# Mutating a minibinder against a Dabb family protein

The target is a Dabb family protein from Bacteroidota, possibly a single domain of it.

Target sequence: MVIFNLPYQEGSVEARTFLEDGTRILTAIPVVRNFQAFKQVSKKNDFQYGFSMVFANQDDYDIYNQHPDHVAFVQERWLKEVTDFLEIDLNRHH

Starting minibinder sequence: SRLVSLAYLILMILTREEQKAFLDFLRERGVVSKKNQKEIMRLLGSKDQDIRKEGARILAASFKKAGYDSMKLIAELFFEFLDEYNQ

Computed backbone of the complex, before any changes:
């Protein structure tokens, strides 16, 4: 999961386009499961949005990181438009 | 931290050859010491994600020492590196 900010007004075309492009591009990567986009609504932090996804194992996460479409999205969109983010990676608690 | 998340993202989208070239680029600019470059490359070679993330923590610490706005600095130097590397 990643929580992040954009430099655009909430509800703007630019904000919606980023969220829709991220959803379309990242969902299409085969190892990505249960991709979801969110508004972050807690008042205890200043992040605006979240992307959530699930991987079967660490090997699939490594495939995702090196996948050409993920690499391109990071270089062409994420690093240019996202102003701040925090990655949160979780495993089930036994 | 946010800086470690950014450092990790950048390193994980690079091949091993590109990681070496990026760290060489940073060393030439005084951001990363030769000692830390060697240690980061060693840690990034691990199959264990937690060990690779420790490599990203060392890189993030190097940027925190180098600049006031470390998040902006790492992104700017990464784009500058890509411009040079792709020539």
């Amino acid at each position: 999961m990643v929580i992040f900010n954009l430099p655009y007004q909430e509800g703007s075309v630019e904000a919606r386009t980023f969220l829709e492009d991220g959803t379309r591009i990242l969902t299409a990567i085969p190892v990505v499961r249960n991709f979801q986009a969110f508004k972050q609504v807690s008042k205890k932090n200043d992040f605006q949005y979240g992307f959530s996804m699930v991987f079967a194992n660490q090997d699939d996460y490594d495939i995702y990181n090196q996948h050409p479409d993920h690499v391109a999205f990071v270089q062409e969109r994420w690093l240019k438009e996202v102003t701040d983010f925090l990655e949160i990676d979780l495993n089930r608690h036994h | 931290s946010r800086l470690v998340s950014l450092a990790y993202l950048i390193l994980m989208i690079l091949t091993r050859e590109e990681q070496k070239a990026f760290l060489d680029f940073l060393r030439e600019r005084g951001v990363v010491s030769k000692k830390n470059q060697k240690e980061i490359m060693r840690l990034l070679g691990s199959k264990d994600q937690d060990i690779r993330k420790e490599g990203a923590r060392i890189l993030a610490a190097s940027f925190k020492k180098a600049g006031y706005d470390s998040m902006k600095l790492i992104a700017e130097l990464f784009f500058e590196f890509l411009d040079e590397y792709n020539q």

All structures and effects described here were computed by a structure prediction model rather than measured, and real binding may differ.

## 1. Binder position 18

Mutating glutamate 18 to glutamine had a negative predicted effect. Neither side chain made steady contact with the target from this site in the binder's second helix. Elsewhere, binder Gln49 gained a hydrogen bond to target Asp62, so the contacts did not explain the decline. The starting design remained the reference, the best design so far.

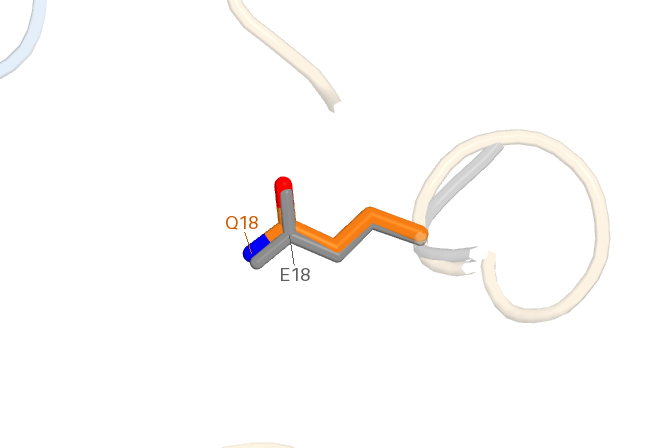
Glutamate 18 to glutamine, with the old side chain gray and the new one orange; target residues, blue in the close-ups, are too distant to appear here. Throughout, dashed lines are the polar contacts of just the one model drawn; the text follows the consensus of the predictions, so the two can differ.

## 2. Binder position 52

For arginine 52 to histidine, in the fourth helix, the predicted effect was positive. The arginine had formed a salt bridge with target Asp62, whereas the histidine made no lasting contact. However, binder Met71 gained packing against target Trp78, Leu79 and Val82. The binder may have settled slightly differently, trading an ion pair for hydrophobic burial. This mutant became the reference.

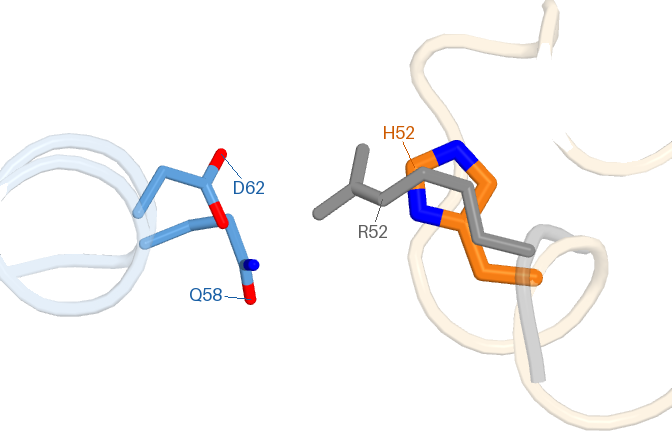
Arginine 52 to histidine, shown with target Gln58 and Asp62.

## 3. Binder position 75

Alanine 75 to lysine, in the fifth helix, was predicted to be neutral. The alanine had only grazed target Leu79; the lysine packed against it and hydrogen bonded to the backbone of target Leu79 and Val82. Meanwhile, binder Met71 left target Trp78, Leu79 and Val82 and met Asp84. Gains and losses may have cancelled, and the alanine stayed.

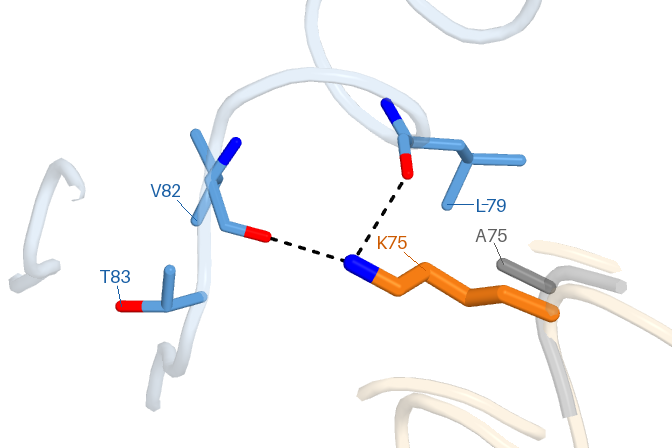
Alanine 75 to lysine, shown with target Leu79, Val82 and Thr83.

## 4. Binder position 13

Changing isoleucine 13 to valine had a strongly negative predicted effect. From the first helix, the isoleucine had packed against target Val71 and Val74, but the mutant could not be placed reliably on the target. Valine is only one carbon smaller, which suggests that this hydrophobic patch needed isoleucine's full reach. The mutation was discarded.

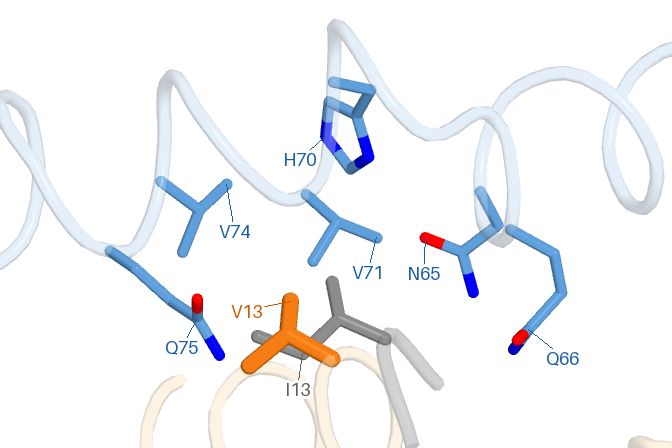
Isoleucine 13 to valine, shown with target residues including His70, Val71 and Val74.

## 5. Binder positions 17, 18 and 77

This mutant combined glutamate 17 to lysine, glutamate 18 to glutamine and leucine 77 to alanine, and the predicted effect was negligible. None of these positions engaged the target steadily, before or after. The penalty seen with Gln18 alone did not recur in this different background, for reasons the contacts did not reveal. The reference was retained.

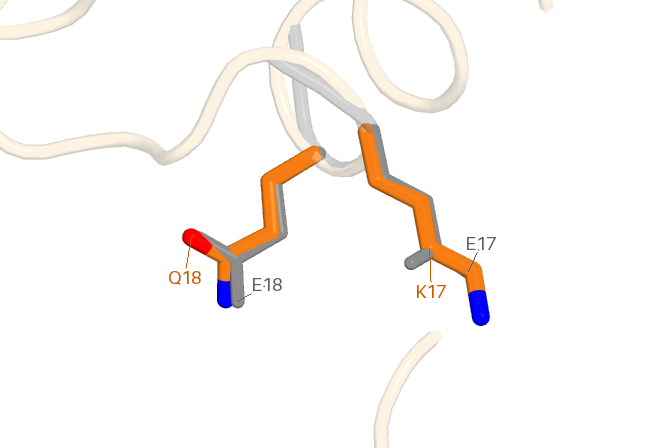
Glutamate 17 to lysine and glutamate 18 to glutamine, with no target residue near enough to draw.

## 6. Binder positions 1, 2 and 71

Serine 1 to isoleucine, arginine 2 to lysine and methionine 71 to lysine together had a large negative predicted effect. In the binder's opening loop, position 1 lost a faint touch on target Leu86. Lys2 still lay against target Asp84, but without the arginine's salt bridge or its packing on target Phe47.

Binder Met71 had covered target Trp78, Leu79, Val82, Thr83 and Phe85. The lysine kept packing only on Leu79, while hydrogen bonding to the backbone of Leu79 and Val82. A charge probably suited this largely nonpolar surface poorly, though no mutation was isolated. None was kept.

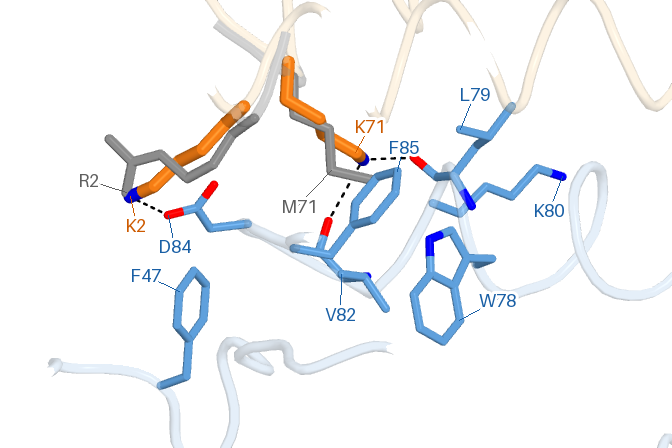
Methionine 71 to lysine and arginine 2 to lysine, shown with target residues including Phe47, Trp78, Leu79, Val82 and Asp84.

## 7. Binder positions 12, 79 and 82

With methionine 12 to isoleucine, phenylalanine 79 to tyrosine and leucine 82 to serine, the predicted effect was sharply negative. No dependable binding pose emerged. In the reference, binder Met12 had packed on target Asn65 and hydrogen bonded through its backbone to Gln66. In the fifth helix, binder Phe79 had rested on target Gln75, Leu79 and Lys80, and binder Leu82 on Gln75. Packing may have suffered at either site, and all the mutations were dropped.

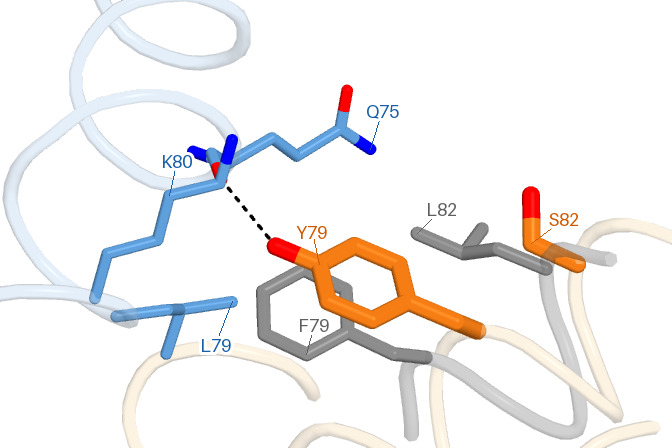
Phenylalanine 79 to tyrosine and leucine 82 to serine, shown with target Gln75, Leu79 and Lys80.

## 8. Binder positions 2, 8 and 79

The combination of arginine 2 to lysine, tyrosine 8 to serine and phenylalanine 79 to aspartate came out neutral in the prediction. This time Lys2 preserved the arginine's contacts with target Phe47 and Asp84, so it seemed unlikely to explain mutant 6 by itself. Ser8 lost a marginal contact with target Tyr61, which binder Met12 now packed against. Asp79 exchanged aromatic packing for a salt bridge to target Lys80, apparently a workable alternative. The reference stood.

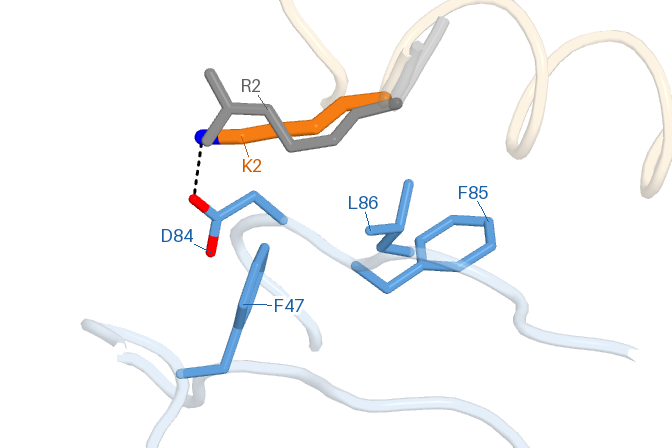
Arginine 2 to lysine, shown with target Phe47, Asp84, Phe85 and Leu86.

## 9. Binder position 79

On its own, phenylalanine 79 to tyrosine had no appreciable predicted effect. The ring still packed on target Leu79 and Lys80, while a hydrogen bond to the backbone of target Gln75 replaced packing on that residue. This tolerance pointed to Ile12, Ser82 or the combination as the likelier problem in mutant 7. The phenylalanine was retained.

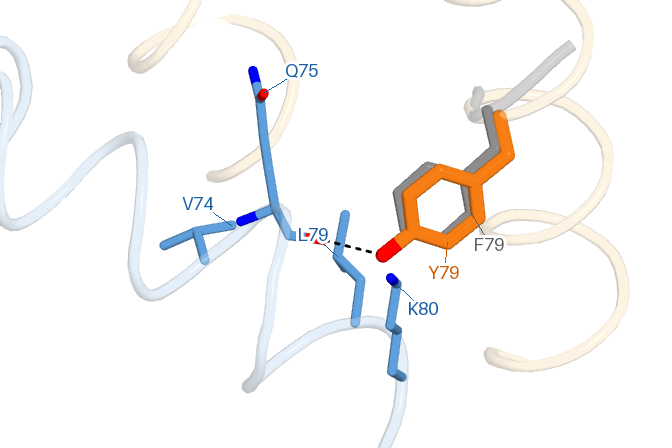
Phenylalanine 79 to tyrosine, shown with target Val74, Gln75, Leu79 and Lys80.

## 10. Binder positions 2, 5 and 6

Arginine 2 to tyrosine, serine 5 to phenylalanine and leucine 6 to isoleucine gave a negative predicted effect. Tyr2 packed on target Phe47 and Leu86 but lost Asp84. In the first helix, Phe5 spread over target Phe85, Leu86 and Glu87, giving up the serine's hydrogen bond to the Glu87 backbone. Ile6 kept target Phe85 and added Leu79. Extra packing perhaps failed to repay the polar bonds lost along this target strand, and the mutant was set aside.

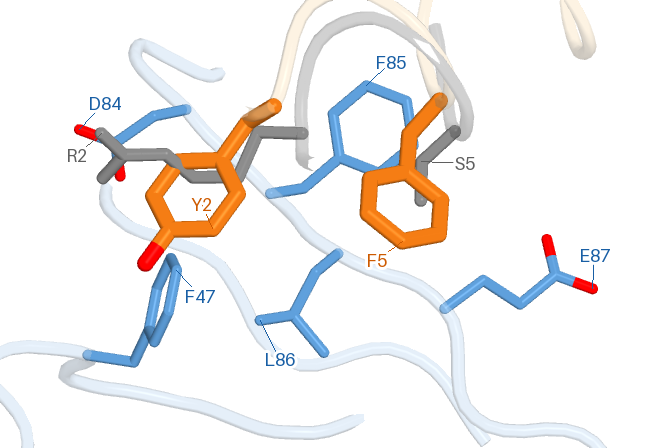
Arginine 2 to tyrosine and serine 5 to phenylalanine, shown with target Phe47 and the stretch from Asp84 to Glu87.

## 11. Binder positions 2, 6 and 9

When arginine 2 to glutamine, leucine 6 to arginine and leucine 9 to phenylalanine were combined, the predicted effect was strongly negative. The model found no trustworthy pose. Both leucines had packed on target Phe85, with Leu9 also reaching target Val74. Added charge and bulk there could have disrupted the fit, as could removing the charge that paired with target Asp84. The reference was unchanged.

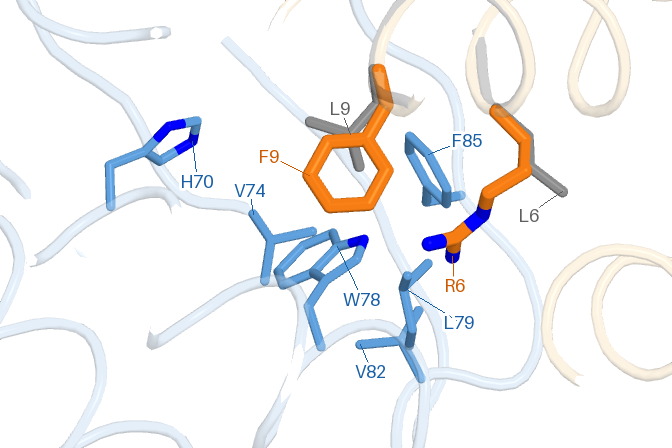
Leucine 9 to phenylalanine and leucine 6 to arginine, overlaid on the reference pose with target residues including Val74, Trp78 and Phe85.

## 12. Binder position 9

Leucine 9 to phenylalanine alone produced a large negative predicted effect. The ring kept contact with target Phe85 but packed on target Trp78 in place of Val74. The site seemed to fit a branched aliphatic side chain better than a flat ring, and this mutation may have accounted for much of the loss in mutant 11. The leucine stayed.

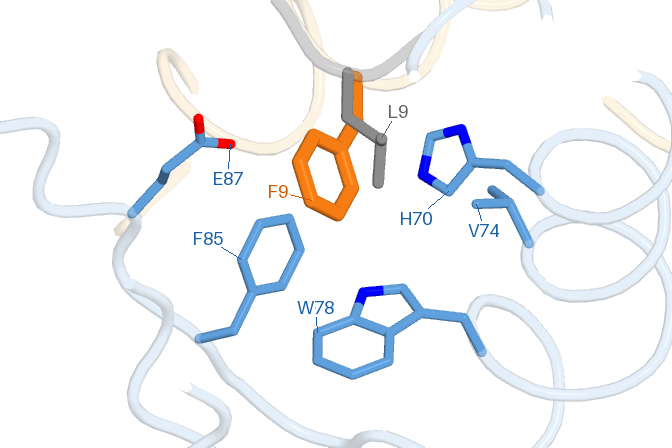
Leucine 9 to phenylalanine, shown with target residues including Val74, Trp78 and Phe85.

## 13. Binder positions 2, 10 and 49

Arginine 2 to histidine, isoleucine 10 to leucine and glutamine 49 to arginine together had a positive predicted effect. His2 replaced the salt bridge to target Asp84 with side-chain and backbone hydrogen bonds, and packed on target Phe47 and Leu86. Leu10 reached target Leu79, whereas the isoleucine had made no steady contact.

In the fourth helix, Arg49 kept the packing on target Gln58 and added salt bridges to target Asp59 and Asp62, complementing that acidic patch. Any of these changes could have contributed, and all were carried forward in the new reference.

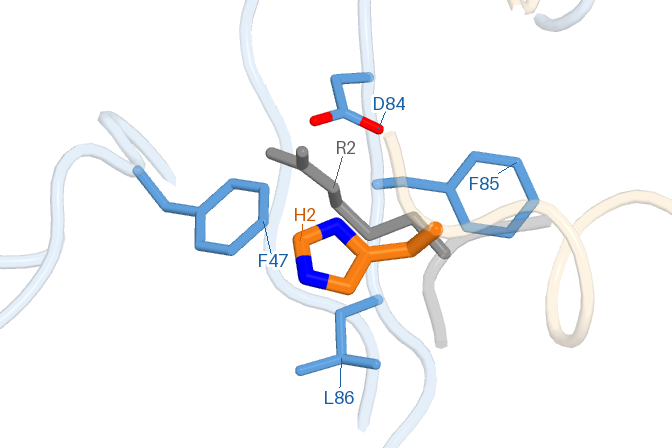
Arginine 2 to histidine, shown with target Phe47, Asp84, Phe85 and Leu86.

## 14. Binder positions 6, 15 and 79

For leucine 6 to phenylalanine, threonine 15 to asparagine and phenylalanine 79 to histidine, the predicted effect was heavily negative. Phe6 added target Leu79 to its contact with Phe85, and Asn15, in a loop, brushed target Gln66 as the threonine had. His79 kept target Leu79 and Lys80 but lost Gln75. Binder Met71 also lost target Trp78 and Leu79 while gaining Asp84. Since position 79 had accepted other residues, crowding by Phe6 was a plausible but unproven cause. Nothing was carried forward.

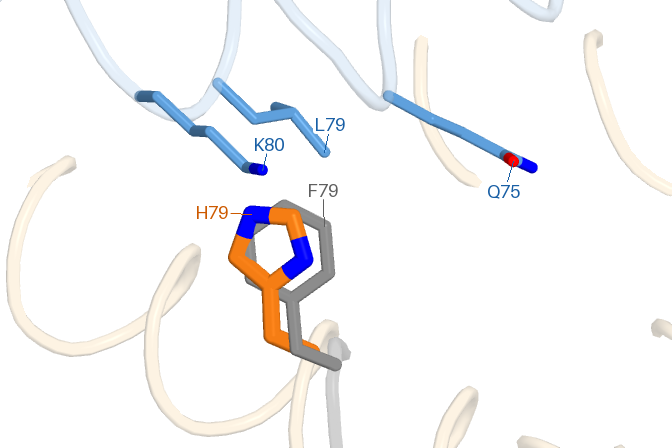
Phenylalanine 79 to histidine, shown with target Gln75, Leu79 and Lys80.

## 15. Binder positions 9, 71 and 82

A mutant carrying leucine 9 to aspartate, methionine 71 to proline and leucine 82 to isoleucine had a severely negative predicted effect. Its placement on the target was uncertain. Aspartate put a charge where leucine had met target Val74 and Phe85, while proline removed the methionine's broad packing and could have distorted the fifth helix. Isoleucine was a milder change beside target Gln75, but the effects could not be separated. The reference held.

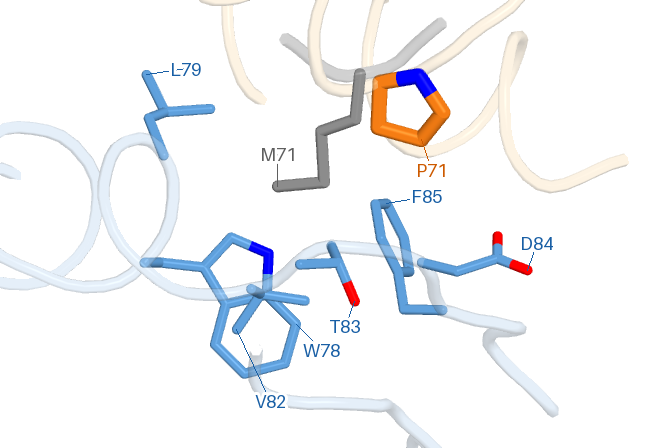
Methionine 71 to proline, shown with target residues including Trp78, Leu79, Val82 and Phe85.

## 16. Binder position 8

The predicted effect of tyrosine 8 to leucine was essentially nil. The tyrosine had only skimmed target Tyr61 from the first helix, and the leucine made no persistent contact. As with the serine in mutant 8, the ring appeared dispensable, but replacing it brought no advantage and the tyrosine stayed.

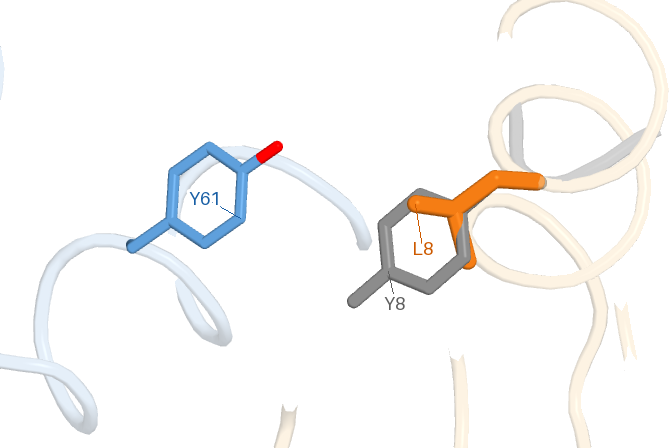
Tyrosine 8 to leucine, shown with target Tyr61.

## 17. Binder positions 15, 75 and 82

Combining threonine 15 to histidine, alanine 75 to valine and leucine 82 to tyrosine had a negative predicted effect. His15 gained a hydrogen bond to target Gln66, while Val75 and Tyr82 preserved packing on target Leu79 and Gln75, respectively. However, binder Met71 lost target Trp78, and binder Phe79 lost target Gln75. The larger side chains may have unsettled the fifth helix, and the mutant was not adopted.

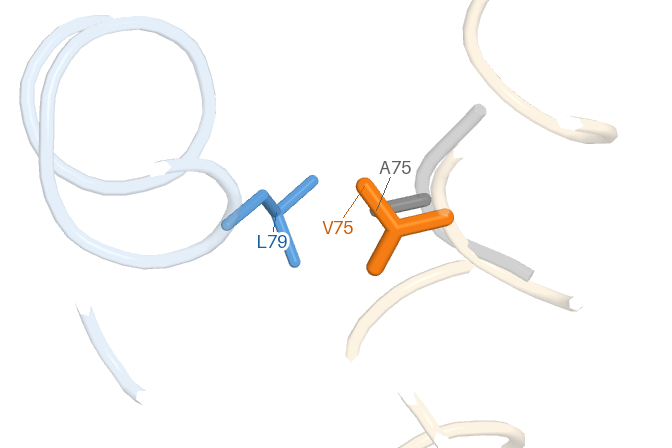
Alanine 75 to valine, shown with target Leu79.

## 18. Binder positions 5, 9 and 78

Serine 5 to alanine, leucine 9 to histidine and phenylalanine 78 to leucine were predicted to have a strongly negative effect. No reliable complex was obtained. Alanine lacked the hydroxyl that probably bonded to the target Glu87 backbone, and Leu78 offered less surface to target Leu79. Histidine placed a polar ring at position 9, where every replacement had accompanied a large loss, though its share here was unknown. The reference was kept.

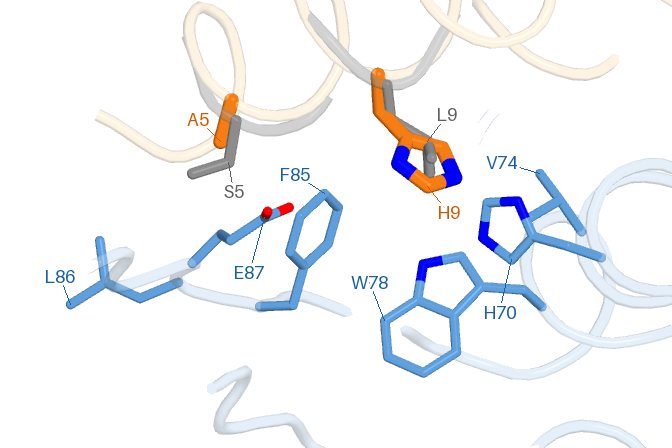
Leucine 9 to histidine and serine 5 to alanine, shown with target residues including Val74, Trp78, Phe85 and Glu87.

## The resulting design and the target's preferences

The best design was mutant 13, which carried arginine 2 to histidine, isoleucine 10 to leucine, glutamine 49 to arginine and the earlier arginine 52 to histidine. It was predicted to be far better than the starting design, with a confidently modelled interface.

Final sequence: SHLVSLAYLLLMILTREEQKAFLDFLRERGVVSKKNQKEIMRLLGSKDRDIHKEGARILAASFKKAGYDSMKLIAELFFEFLDEYNQ

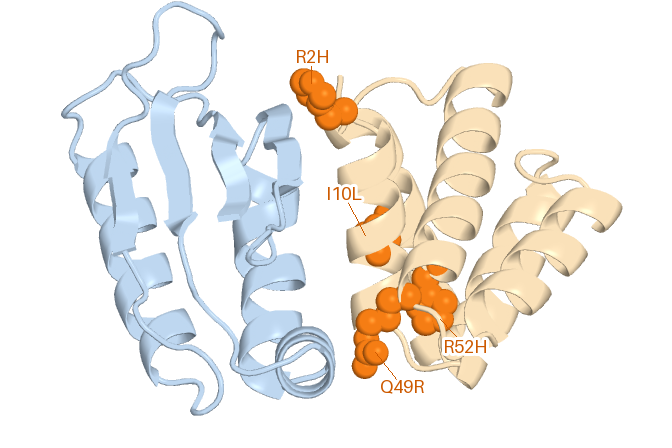
The final complex, with the target pale blue, the binder pale orange and the side chains that differ from the start as orange spheres.

The predictions favored closely fitted nonpolar side chains over target Val71, Val74, Trp78, Leu79, Val82 and Phe85. The clearest preferences were for binder Leu9 and Ile13, where enlarging the first or shortening the second was very costly. Binder Leu6, Leu10, Met71, Ala75 and Phe78 completed this surface, flanked by Met12 on target Asn65 and Leu82 on target Gln75, although the evidence for these came mostly from combined mutations.

Around that core, the favored design offered polar partners: binder His2 for target Asp84, a small hydroxyl-bearing Ser5 by the target Glu87 backbone, and a positive Arg49 for target Asp59 and Asp62. Histidine was preferred to arginine at binder position 52, while positions 8 and 79 tolerated some variety. The predictions argued against putting charge, proline or oversized rings into the hydrophobic core, and against adding contacts at the expense of the packing around binder Met71.